User: What is the target, and where does the minibinder sit on it?

Target: MEDVISIIKENERRYQNPLGLEKKNIIKWAVGMDLARSETVFYTGGLYQMVPYIEKFASMMEKLSGISSAATGAAKLLSKVKGLASLVPVGSTERYDRIIRNIFIALKKKIDFLGYLWEDDIYSGALYYDLGLDKTFESHIKAVSDIFRRYNVKKVITIDPHTNFVLRELMPKYADFNVEVMHYAEVLNDLSVKADSYVLHEPCYIARWYNLSDRLSSMLNDVKKPKMSGIYTSCCGGPIESLFPRISRRIAENRIRELKRISENVLVACPICLANLSRAGGANVVDVGEVIQ

Starting binder: MEKLKKIAKLLENYIEETGDENGYAEDYEISEEEKEELKKEQKKLLKEYIKKFSEPIVDALKDYFMANGLTVKDILEVLKEVIEELK

The two are predicted to dock like this:
């Protein structure tokens, strides 16, 4: 645990994210697009881009915990960007980039002057908060706030629940933050999900902390809901994957079992839910960004 | 502390709005005596975790314990106990 925290802090110092990913990996989804500045920005916070690497890192740490005293040294070596990036399949990152792109295209139809900050689309800091790294978190979110101020950003459209939670719930407690924050579910509406039947797994950060469950549900036509839905939605297990990988797996397996009673086609709205529920197996797990074209 | 109160309020509202004290807690095919012993062990562990971790982590962990036999009412009881102890 302490060795992982040390790696995270070093990566934050060098790269402003916990994985040490270069900015080119964060902006890859947008390469070739002519995206300008605007007072209203599409802010990914890097989470969809990072999840394939997070899953690989978690898998490697799980294997290394069964190996002798070399584990700390190996973890330090793996913190280097080149080593980690080479271990993630290209197809895995392309799926997540496609999700980001699809959500952006849908938003662009509703927002004439939707901009993007390119290399200044930095990580939100959610992991630092979850791990209790208070100084790291505070320093990081002040940097995010400063970026929005430098670009004169007035409105931010987020695409994942963790980034939304950081900007909406946490940022005002640490900085003078005068930026309107929306989730894409508050902008998009009446999206046709033409697949036969999906059951919706509502992520707890949207459903519970901002009470946006109705907007997520109403954005989509003809999705079904499990017993534990809306503000009472059950967790996918993702938030604790780094700390308790076996407990995280058990939570995901139980959630998949509940969802499968309704449909084998599971619809999620979070990259962490996408990865963690997919890893549990037994269902076809698909992100909203994959069905909105 | 205030964040733990949010989770407790969520579960209170669930019971109040639905009348369902159980949630998705599974019925195990074991004696009532064994059920009570299992619950006692699970409540102790949940209490330890609540004291160690942040609200988002605790929120995730409660679903683990519900899958392991704690009802919504059981989890709410433990949350209230910890909130009172931290005053």
């Amino acid at each position: 645990m302490e060795d992982v925290i040390s790696i995270i802090k070093e990566n934050e110092r060098r790269y402003q994210n916990p994985l040490g990913l270069e900015k080119k990996n964060i902006i890859k989804w947008a390469v070739g697009m002519d995206l300008a500045r605007s007072e209203t920005v599409f802010y990914t916070g890097g989470l969809y881009q990072m999840v394939p690497y997070i899953e690989k890192f978690a898998s490697m740490m799980e294997k290394l915990s069964g190996i002798s005293s070399a584990a700390t040294g190996a973890a330090k070596l793996l913190s280097k960007v080149k080593g980690l990036a080479s271990l993630v399949p290209v197809g895995s990152t392309e799926r997540y980039d496609r999700i980001i792109r699809n959500i952006f295209i849908a938003l662009k139809k509703k927002i004439d002057f939707l901009g993007y900050l390119w290399e200044d689309d930095i990580y939100s800091g959610a992991l630092y908060y979850d791990l209790g790294l208070d100084k790291t978190f505070e320093s990081h979110i002040k940097a995010v706030s400063d970026i929005f101020r430098r670009y004169n950003v007035k409105k931010v459209i987020t695409i994942d629940p963790h980034t939304n939670f950081v900007l909406r719930e946490l940022m005002p407690k640490y900085a003078d933050f005068n930026v309107e924050v929306m989730h894409y579910a508050e902008v998009l509406n009446d999206l046709s999900v033409k697949a036969d039947s999906y059951v919706l797994h509502e992520p707890c950060y949207i459903a519970r902390w901002y009470n946006l469950s109705d907007r997520l549900s109403s954005m989509l036509n003809d999705v079904k809901k499990p017993k534990m839905s809306g503000i009472y939605t059950s967790c996918c297990g993702g938030p604790i994957e780094s700390l308790f990988p076996r407990i995280s797996r058990r939570i995901a397996e139980n959630r998949i079992r509940e969802l499968k009673r309704i449909s084998e086609n599971v619809l999620v709205a979070c990259p962490i839910c996408l990865a963690n529920l997919s890893r549990a197996g037994g269902a076809n797990v698909v992100d909203v960004g994959e069905v909105i074209q | 502390m205030e964040k733990l109160k949010k989770i407790a309020k969520l579960l209170e509202n669930y019971i109040e709005e639905t009348g369902d004290e159980n949630g998705y807690a599974e019925d195990y095919e074991i004696s009532e005596e064994e059920k009570e012993e299992l619950k006692k062990e699970q409540k102790k562990l949940l209490k330890e975790y609540i004291k160690k971790f942040s609200e988002p982590i605790v929120d995730a962990l409660k679903d683990y314990f519900m899958a392991n036999g704690l009802t919504v009412k059981d989890i709410l009881e433990v949350l209230k106990e910890v909130i009172e102890e931290l005053k």

Advisor: It is a cysteine-rich domain-containing protein from the TACK group of archaea. The binder's first helix lies against target Met228, Ile231 and Tyr232, and its third covers target Cys235, Ile240, Ile247 and Ile251, with Arg208 and Arg250 alongside. All structures and outcomes here are computed, not measured.

User: What does Y14I+Y24K+Y28L do?

Advisor: Binder Tyr14, in the first helix, rests on target Met228 and Tyr232. In the following loop, Tyr24 touches target Met228 and Tyr28 grazes target Arg250. The modelled interface deteriorates, and no reliable pose emerges. Lost aromatic packing may be responsible, but no single swap can be blamed.

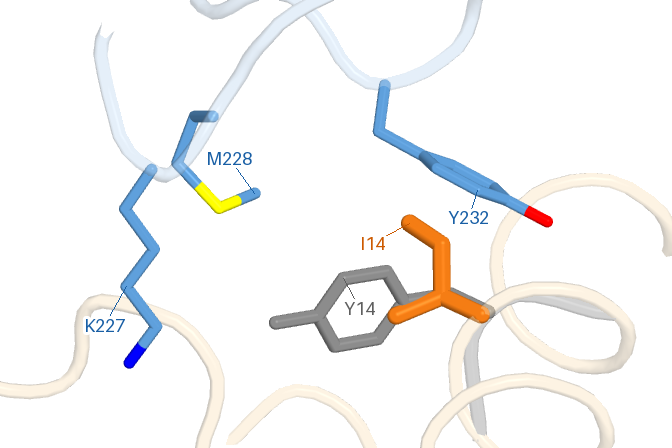
Y14I overlaid on the earlier pose, with the old side chain gray, the new one orange, and target Lys227, Met228 and Tyr232 blue. Throughout, dashed lines are the polar contacts of just the one model drawn; some don't hold up in repeat predictions, and the text doesn't count them.

User: And E55W+K62Y?

Advisor: In the binder's third helix, Glu55 brushes target Trp209, and Lys62 sits near the similarly charged target Arg208. The calculation disfavors this mutant and cannot place it reliably. Any relief of repulsion is perhaps outweighed by the added bulk.

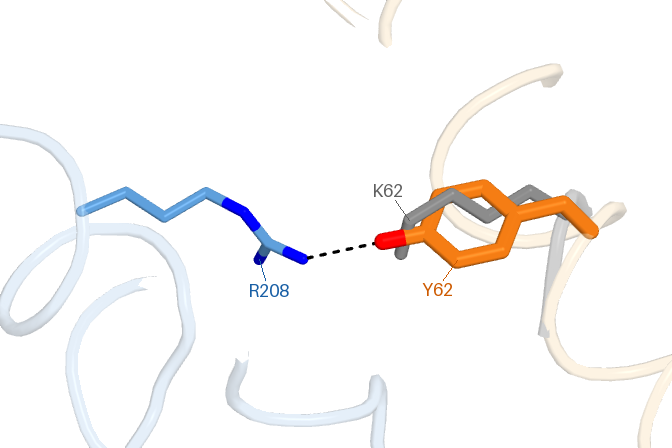
K62Y beside target Arg208.

User: What about Y14R+F53L+D59E?

Advisor: Binder Tyr14 lies on target Met228 and Tyr232, loop residue Phe53 on target Phe244, and third-helix Asp59 forms a salt bridge with target Arg208. The modelled interface deteriorates sharply, leaving the pose uncertain. Removing two rings and lengthening the acid could each spoil the fit.

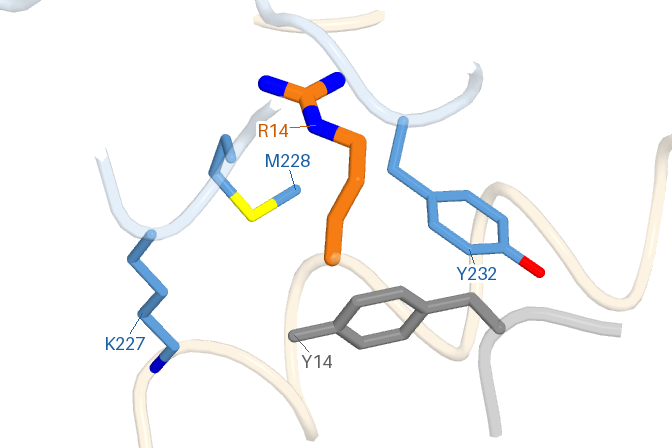
Y14R overlaid on the earlier pose, near target Lys227, Met228 and Tyr232.

User: How does F53Q+N68T fare?

Advisor: Binder Phe53 meets target Phe244, while third-helix Asn68 hydrogen-bonds to target Arg250. This mutant is strongly disfavored and lacks a dependable pose. Glutamine may suit the hydrophobic patch poorly, and threonine may not reach the arginine.

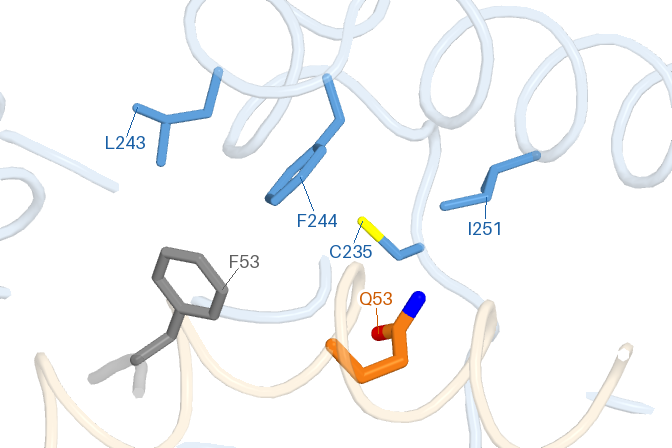
F53Q near target Leu243 and Phe244.

User: What happens with Y24F alone?

Advisor: Binder Tyr24 leans on target Met228, and the swap removes only its hydroxyl. The modelled interface improves, making this the running best. Phe24 now lies against target Arg257, Glu258 and Arg261, plausibly along the nonpolar parts of their side chains. Binder Tyr28 gains a hydrogen bond to target Arg250 and binder Ile57 reaches target Pro239, although binder Tyr14 loses its backbone hydrogen bond to target Tyr232.

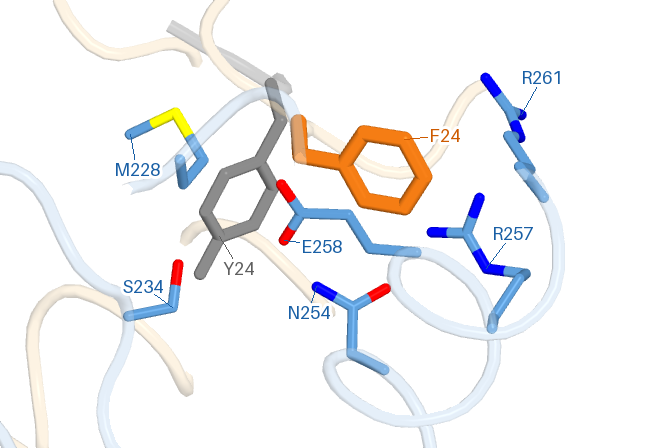
Y24F with target Met228, Arg257, Glu258 and Arg261.

User: And adding P56F+D63Y to that?

Advisor: In the third helix, binder Pro56 skims target Tyr205, while Asp63 touches target Ser234 and hydrogen-bonds to the backbone of target Cys235. The pair is disfavored, with no trustworthy placement. Losing that bond may matter, but the two swaps' effects are entangled.

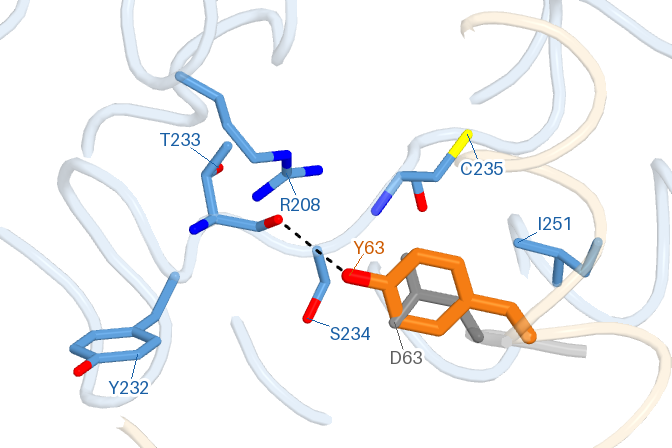
D63Y near target Ser234, Cys235 and Ile251.

User: What about N13D+L45E+P56F?

Advisor: First-helix Asn13 touches target Tyr232, second-helix Leu45 has no persistent target contact, and Pro56 skims target Tyr205. The calculation favors this mutant, so all three swaps join the running best. Asp13 makes a backbone hydrogen bond to target Tyr232, Phe56 settles on target Tyr129 and Asp130, and Glu45 stays off the interface. The contacts recently gained by binder Tyr28 and Ile57 disappear. A ring replacing proline may add useful packing, though its share of the gain is unknown.

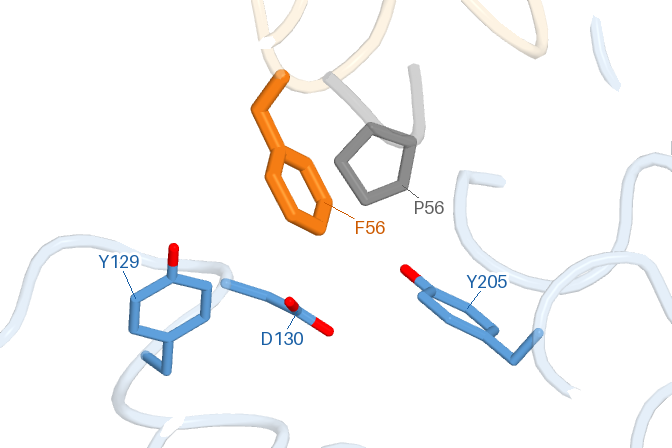
P56F, with the old binder overlaid on the new pose, near target Tyr129, Asp130 and Tyr205.

User: What does D63Y do by itself here?

Advisor: Binder Asp63 still contacts target Ser234 and the Cys235 backbone. The modelled interface deteriorates greatly, and the pose becomes unreliable. In this background, the aspartate's hydrogen bond may help hold the helix in place.

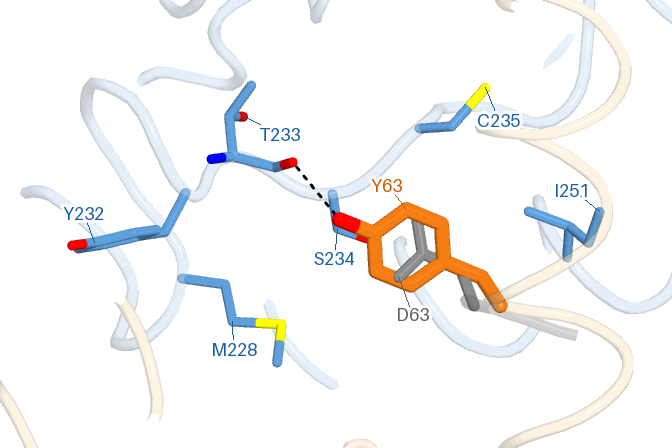
D63Y beside target Thr233, Ser234 and Cys235.

User: And D63N?

Advisor: This gives the same aspartate, at target Ser234 and Cys235, a neutral replacement of similar size. It is heavily disfavored, again without a settled pose. Bulk alone therefore seems an insufficient explanation; the charged carboxylate may be a better partner for the target backbone than an amide.

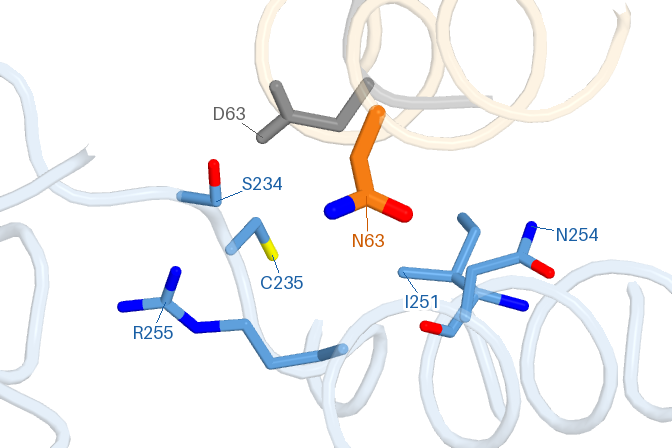
D63N near target Ser234, Cys235 and Arg255.

User: How about E17W+F24T+Y64V?

Advisor: First-helix Glu17 hydrogen-bonds to target Tyr232, Phe24 currently touches target Asn254, and third-helix Tyr64 covers target Ile247, Arg250 and Ile251. The calculation strongly disfavors the combination and finds no convincing placement. Smaller side chains at 24 and 64 probably sacrifice packing, while tryptophan cannot mimic glutamate's bond.

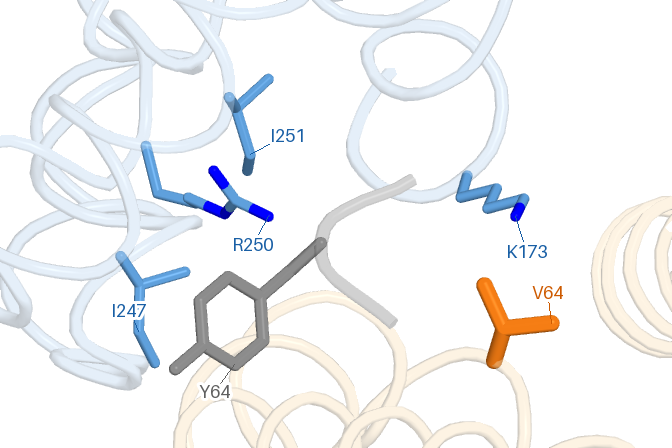
Y64V overlaid on the earlier pose, by target Ile247, Arg250 and Ile251.

User: What comes of E26K+F56W+A67E?

Advisor: Binder loop residue Glu26 forms a salt bridge with target Arg261, and Phe56 rests on target Tyr129 and Asp130. Third-helix Ala67 touches target Asn254 and has a backbone hydrogen bond to target Arg250. The modelled interface deteriorates severely, leaving new contacts uncertain. Charge reversal beside an arginine and crowding by larger side chains are both plausible causes.

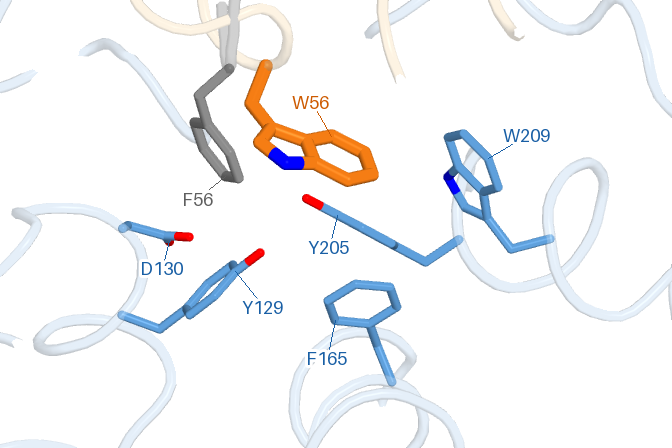
F56W overlaid on the earlier pose, among target Tyr129, Asp130, Phe165 and Tyr205.

User: And Q42F+D63Y?

Advisor: Second-helix Gln42 has no lasting target contact, and Asp63 meets target Ser234 and Cys235. The modelled interface improves greatly, and this becomes the running best. Tyr63 hydrogen-bonds to the backbone of target Thr233 and lies against Ser234, Cys235 and Ile251, apparently combining a polar anchor with broader packing. Binder Asp13, Asp20 and Phe24 gain packing, while binder Phe56 leaves target Asp130 and binder Asn68 loses its bond to target Arg250.

Since D63Y alone is strongly disfavored in the same background, Q42F makes the difference. Yet Phe42 has no lasting target contact either, so the contacts do not explain why.

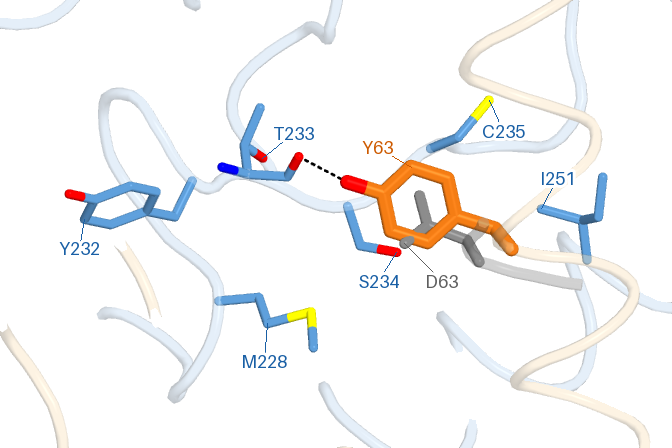
D63Y with target Thr233, Ser234, Cys235 and Ile251.

User: What about E17F+A60W+V72M?

Advisor: Binder Glu17 bonds to target Tyr232, third-helix Ala60 grazes target Cys235 and Ile251, and fourth-helix Val72 brushes target Met228. This mutant is disfavored. Trp60 makes extensive contact, including target Ile240, Phe244 and Ile247 and hydrogen bonds to the Gly237 and Gly238 backbones, and Met72 rests on target Met228. However, Phe17 loses touch with the target, binder Tyr14 leaves target Met228, and binder Lys52 loses its backbone bond to target Gly132. Those losses may outweigh the gains.

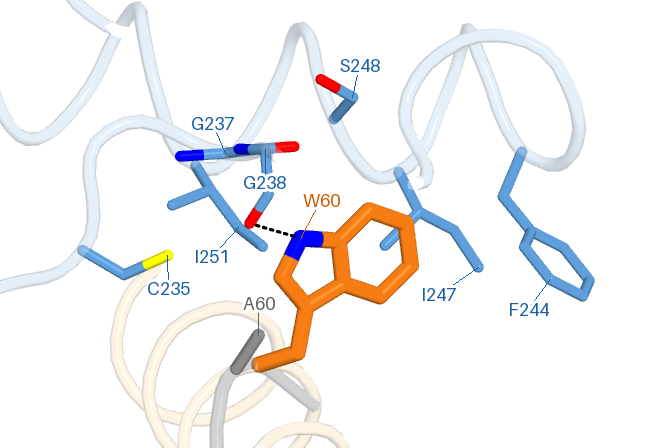
A60W among target Cys235, Gly237, Gly238, Phe244 and Ile247.

User: And K52T+A60Y+Y64W?

Advisor: Second-helix Lys52 touches target Met1 and pairs backbones with Gly132. Binder Ala60 grazes target Cys235 and Ile251, and Tyr64 covers target Ile247, Arg250 and Ile251. The modelled interface deteriorates steeply. Thr52 only brushes target Leu131 and Gly132, Tyr60 contacts target Cys235 and Gly238 through Ile240, and Trp64 keeps the tyrosine's partners. Binder Asn68 regains its bond, but binder Tyr28 and Phe53 lose packing on target Asn254 and Phe244, respectively. Extra bulk on the third helix may displace neighboring contacts.

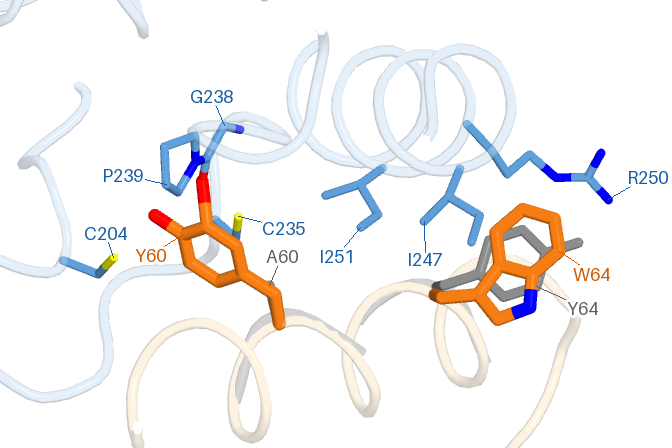
A60Y+Y64W with target Cys235, Gly238, Pro239, Ile247, Arg250 and Ile251.

User: Which design comes out best overall?

Advisor: The one carrying N13D+Y24F+Q42F+L45E+P56F+D63Y. Its interface is confidently predicted and strongly favored over the start.

Its sequence: MEKLKKIAKLLEDYIEETGDENGFAEDYEISEEEKEELKKEFKKELKEYIKKFSEFIVDALKYYFMANGLTVKDILEVLKEVIEELK

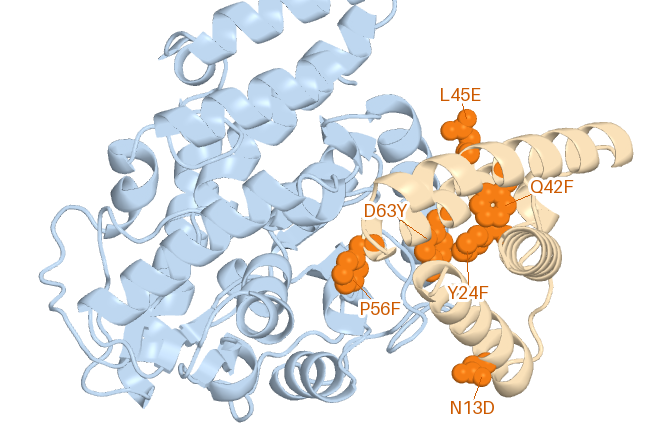
The whole complex, with the target pale blue, the binder pale orange and the changed side chains as orange spheres.

User: So what does this target want from a binder?

Advisor: The predictions favor aromatic packing bordered by polar anchors. Binder Tyr14 covers target Met228 and Tyr232, Phe53 meets target Leu243 and Phe244, Phe56 ends up on target Phe165 and Tyr205, and Tyr64 covers target Ile247 and Ile251. At binder position 24, phenylalanine is favored over tyrosine. Position 63 appears to need a hydrogen bond to the target backbone, from aspartate or from tyrosine, which is favored only alongside Phe42. Binder Asp20, Asp27 and Asp59 pair with target Lys227, Arg261 and Arg208, respectively, and binder Glu17 bonds to target Tyr232.

The calculation disfavors asparagine at binder position 63. It also disfavors mutants that remove the rings at 14, 24, 53 or 64, replace the acids at 17 or 26, or put a large ring at 60, though those warnings rest on combined swaps.